# An antibody Fv against a Bacillaceae DUF465 domain-containing protein

Target sequence: MLNRMENLQTRITNLHELKTEAQADLEDLYRYINQIEPGYCKDILEQKKELKEQILEDIGAELRYMT

Starting Fv, numbered sequentially along each chain: VH: QVQLQESGPGLVKPSETLSLTCTVSGGSINTSTRLWGWIRQPPGKGLEWIGSIYYSGNTLYNPSLKSRVTISVDTSKNQFSLKMNSMTAADTAVYYCAREREKWVPGSNNELTPLFDYWGQGTLVTVSS VL: QSALTQPPSVSGAPGQRVAISCTGSSAYIGAGNDVHWYQQLPRTAPKLLIYGNNRRPSGVPDRFSGSQSGTSASLVITGLQPEDEADYFCQSKDSILNALVFGTGTKVTVL

The structures and binding effects described here may be plausible, but all were computed and none measured.

## The CDR-H1 and CDR-H2 side

The first mutant carried heavy-chain T33S, at a threonine that rested against target Q54. Built from the starting design, it was predicted to be the stronger binder and became the incumbent. The serine hydrogen-bonded to target Q54, packed against E57 and D58, and made a backbone hydrogen bond to D58. Nearby, heavy-chain L35 shifted from target Y65 to A61 and R64. Dropping the methyl group probably let the loop settle closer to the helix.

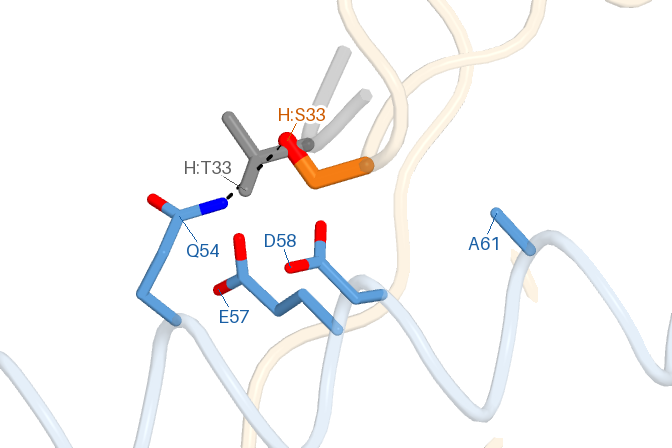
Heavy-chain T33S, with the old side chain gray, the new one orange, and target Q54, E57, D58 and A61 blue. Here and below, any dashes link polar atoms that lie close in one sampled model; the description keeps to bonds found in a majority of the models.

Heavy-chain L35T replaced the leucine now lying against target A61 and R64. It appeared to have no effect on predicted binding and was not kept. The threonine met target Y65 and heavy-chain Y54 gained a hydrogen bond to target E62, while light-chain N98 and L100 lost contacts with target R64. The gains and losses may have cancelled.

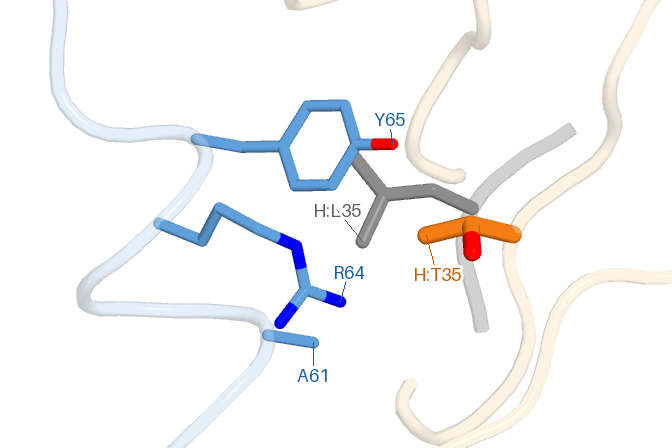
Heavy-chain L35T beside target A61, R64 and Y65.

Heavy-chain Y54S/T59A changed a tyrosine touching target A61 and Y65 and a threonine with no lasting target contact. Once both were in the sequence, computed affinity was higher, and this mutant became the incumbent. The serine retained only the Y65 contact, and the alanine found no partner. The bulky ring may have fitted awkwardly, but neither mutation was tried alone, so neither can take the credit.

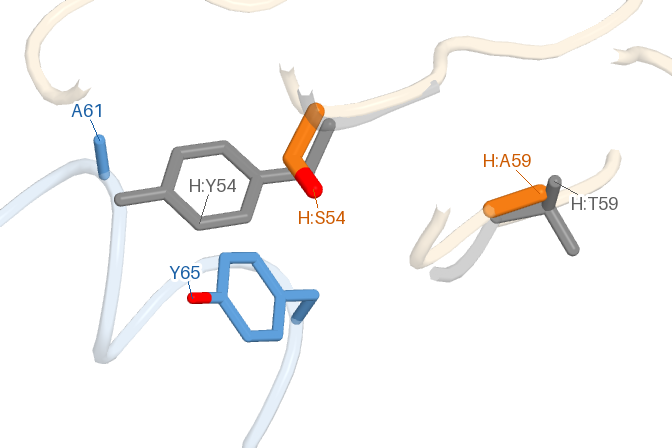
Heavy-chain Y54S/T59A with target A61 and Y65.

## CDR-H3 and its neighbouring loops

Heavy-chain N58M/L112V altered residues that leaned on target Y65 and L56, respectively. With this pair, modelled binding weakened. The methionine still reached Y65, but the shorter valine lost L56. That missing hydrophobic contact is a likely cause, although the methionine could share the blame.

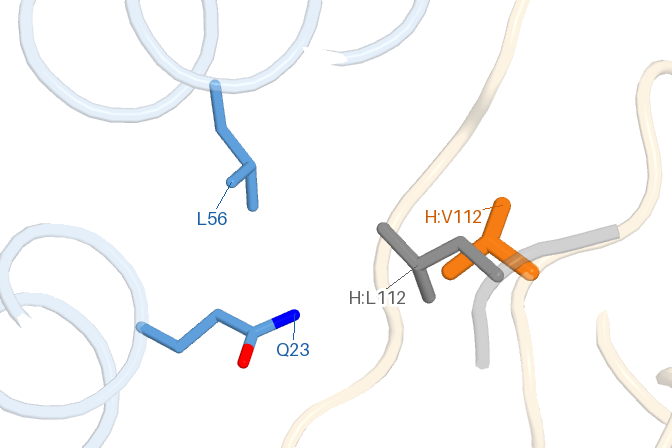
Heavy-chain L112V with target Q23 and L56.

Heavy-chain K103N removed a lysine that only grazed target E57. On evaluation, the mutant was predicted to bind more weakly than the incumbent. The asparagine made no stable contact. Charges attract over a distance, so the lysine may have helped near this acidic patch without forming a salt bridge.

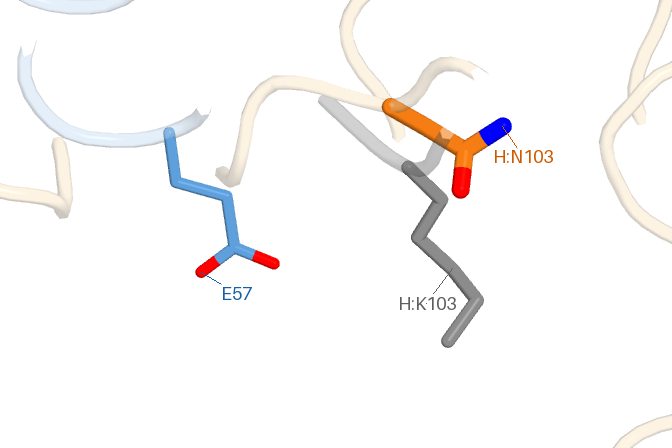
Heavy-chain K103N near target E57.

Heavy-chain P114T replaced a proline seated against target R64. Carrying it, the Fv formed a weaker predicted interaction than the incumbent did. The threonine still touched R64, and heavy-chain E102 even gained a salt bridge to that arginine, so the contacts do not explain the loss. Proline's rigid backbone may have helped hold the loop in shape.

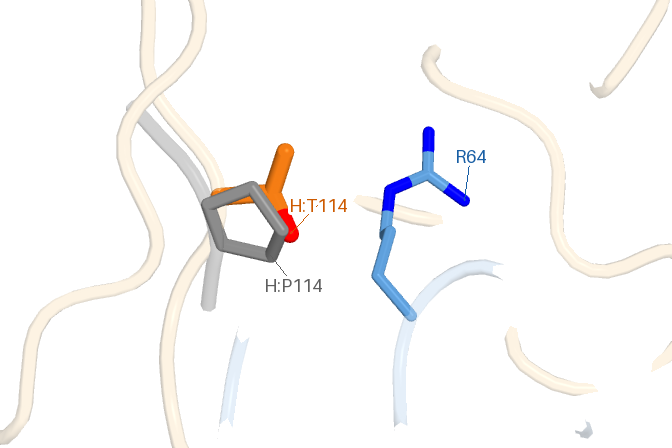
Heavy-chain P114T beside target R64.

Heavy-chain N110G removed a side chain that had no persistent target contact in the incumbent. The resulting mutant was modelled as neither stronger nor weaker, and was set aside. The glycine just brushed target Q23, and the asparagine side chain had presumably contributed little.

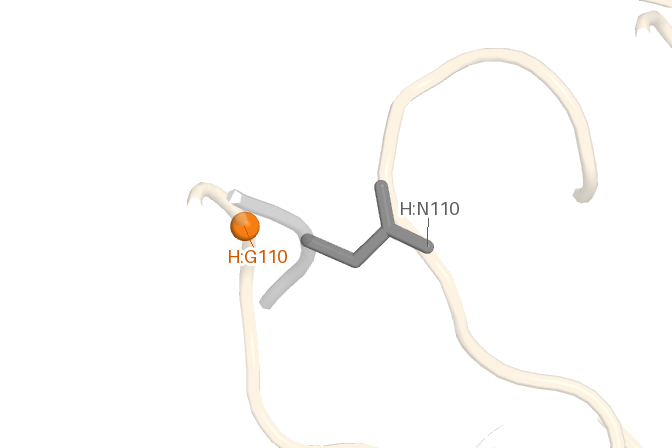
Heavy-chain N110G, with no target residue near enough to draw.

Light-chain K93E reversed the charge of a CDR-L3 residue with no regular partner on the target. In the prediction, it appeared to impair binding. The glutamate came just within reach of target R64, a pairing that does not account for the decline. Perhaps the lysine had supported neighbouring loops within the antibody.

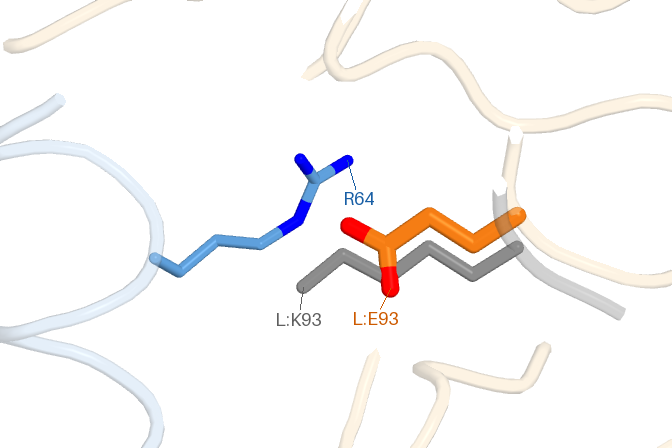
Light-chain K93E near target R64.

Heavy-chain N58Q/E100A changed both the asparagine against target Y65 and a glutamate salt-bridged to target R64. With these in the sequence, expected affinity was far lower. The complex could not be modelled reliably, leaving the new contacts unknown. Loss of the salt bridge is the natural suspect, though this pair did not isolate it.

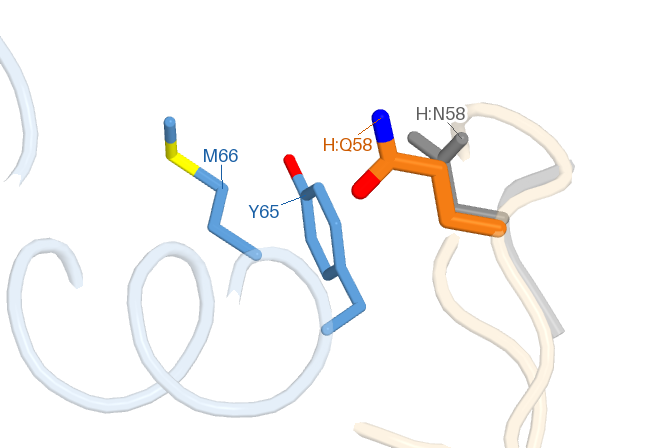
Heavy-chain N58Q, laid onto the earlier design's pose, with target Y65 and M66.

## Along the target helix from E57 to Y65

Heavy-chain L35S/P114T replaced the leucine on target A61 and R64 together with the proline on R64. With both, predicted binding weakened. The serine contacted target Y65 and the threonine stayed on R64, while heavy-chain S33 and E100 gained hydrogen bonds to target D58 and Y65, respectively. Since P114T alone had also fared worse, it may explain the result without any harm from the serine.

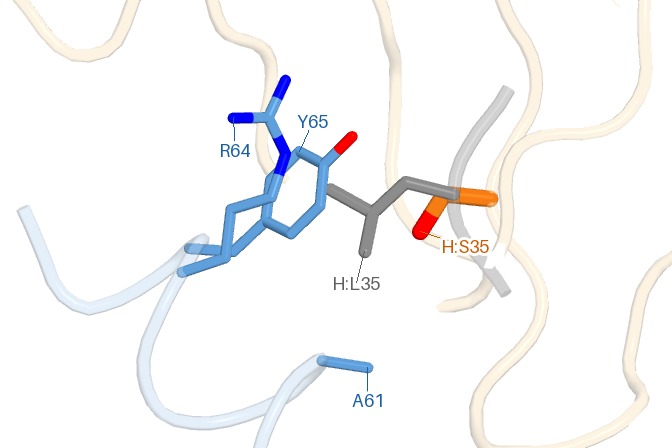
Heavy-chain L35S with target A61, R64 and Y65.

The next mutant combined heavy-chain R101L with light-chain R55S. The first arginine had formed a salt bridge with target E57, and the second had skimmed target Y30. When evaluated, this Fv was predicted to bind about as strongly as the incumbent, which stayed. The leucine scarcely reached E57, and the serine had no lasting contact. The bridge may have been dispensable because heavy-chain R34 also paired with target E57, or the two mutations may have offset each other.

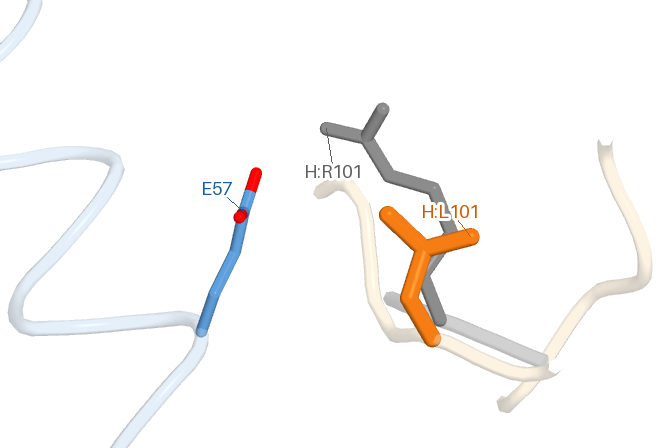
Heavy-chain R101L beside target E57.

Heavy-chain S32D/V105A changed a serine hydrogen-bonded to target D58 and a valine in marginal contact with target E27. Carrying both, the Fv made a weaker computed interaction than the incumbent. The alanine still brushed E27, but the aspartate lost D58, and heavy-chain S33 lost its hold on target E57 and D58. Repulsion between carboxylates plausibly displaced the loop, although a cost from V105A cannot be excluded.

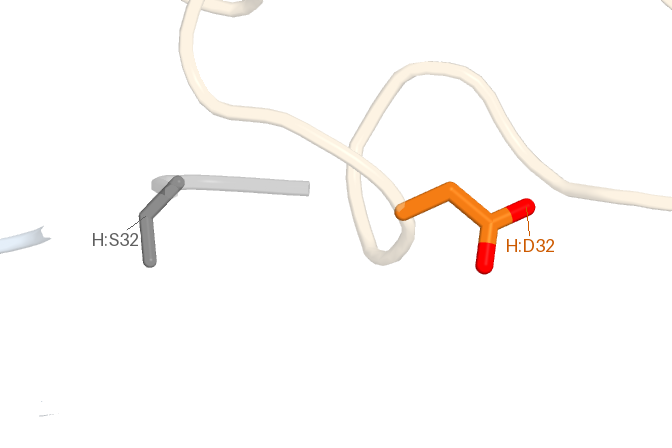
Heavy-chain S32D, with the old binder laid onto the new pose and no target residue near enough to draw.

Heavy-chain L35A trimmed the leucine touching target A61 and R64. Built from the incumbent, it was predicted to be neither stronger nor weaker, and was not carried forward. The alanine met target Y65, to which heavy-chain E100 gained a hydrogen bond, while light-chain N98 lost its bond to the backbone of target R64. As with threonine, the interface seemed to trade one set of contacts for another.

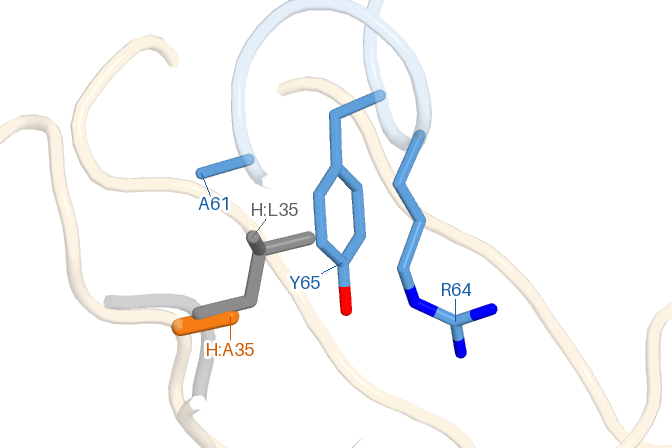
Heavy-chain L35A with target A61, R64 and Y65.

Heavy-chain R34D put an acid in place of an arginine salt-bridged to target E57. It appeared to impair modelled binding. The bridge was gone, and the aspartate only grazed target A61. A new salt bridge from heavy-chain E102 to target K19 apparently did not make up for placing negative charge near an acidic surface.

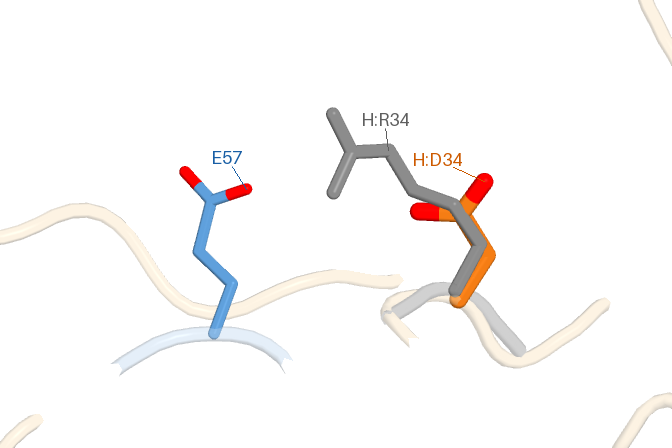
Heavy-chain R34D near target E57.

Heavy-chain E100R reversed the charge of the glutamate paired with target R64. Once it was in the sequence, predicted affinity was far lower, and no trustworthy structure of the complex emerged. An attraction had probably become a repulsion between two arginines. This single mutation also strengthened the suspicion that E100A drove the large loss in N58Q/E100A.

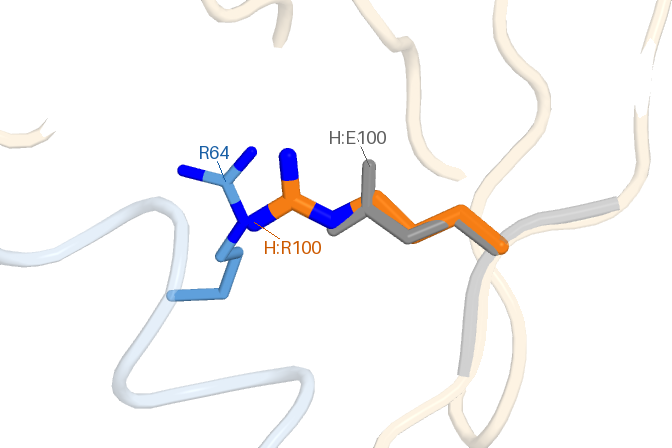
Heavy-chain E100R, laid onto the earlier design's pose, with target R64.

## The whole interface

The best design was heavy-chain T33S/Y54S/T59A. It was predicted to bind far better than the starting Fv, with moderate confidence in its modelled interface.

Final sequence: VH: QVQLQESGPGLVKPSETLSLTCTVSGGSINTSSRLWGWIRQPPGKGLEWIGSISYSGNALYNPSLKSRVTISVDTSKNQFSLKMNSMTAADTAVYYCAREREKWVPGSNNELTPLFDYWGQGTLVTVSS VL: QSALTQPPSVSGAPGQRVAISCTGSSAYIGAGNDVHWYQQLPRTAPKLLIYGNNRRPSGVPDRFSGSQSGTSASLVITGLQPEDEADYFCQSKDSILNALVFGTGTKVTVL

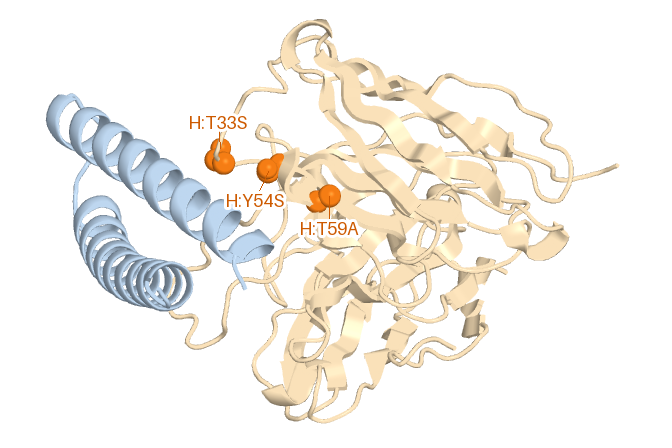
The final complex, with the target pale blue, the binder pale orange, and side chains that differ from the start as orange spheres.

The predictions favor matching the charges along the target helix. Above all, they favor glutamate at heavy-chain 100, opposite target R64. Near target E57 and D58 they prefer basic heavy-chain R34 and K103, with small, neutral hydrogen-bonding serines at heavy-chain 32 and 33. They also favor heavy-chain P114 and light-chain K93. Evidence from paired mutations supports serine at heavy-chain 54 together with alanine at 59, and a leucine at heavy-chain 112 to reach target L56. Heavy-chain W104 lay against target L26, E27, Y30, K49 and L56 and looked like an aromatic anchor, but it was never mutated.

Heavy-chain 35 and 110 tolerated smaller residues, and heavy-chain R101 and light-chain R55 could be replaced together. The predictions argue against adding acids near target E57 and D58, replacing the proline at heavy-chain 114, and especially giving up the negative charge at heavy-chain 100.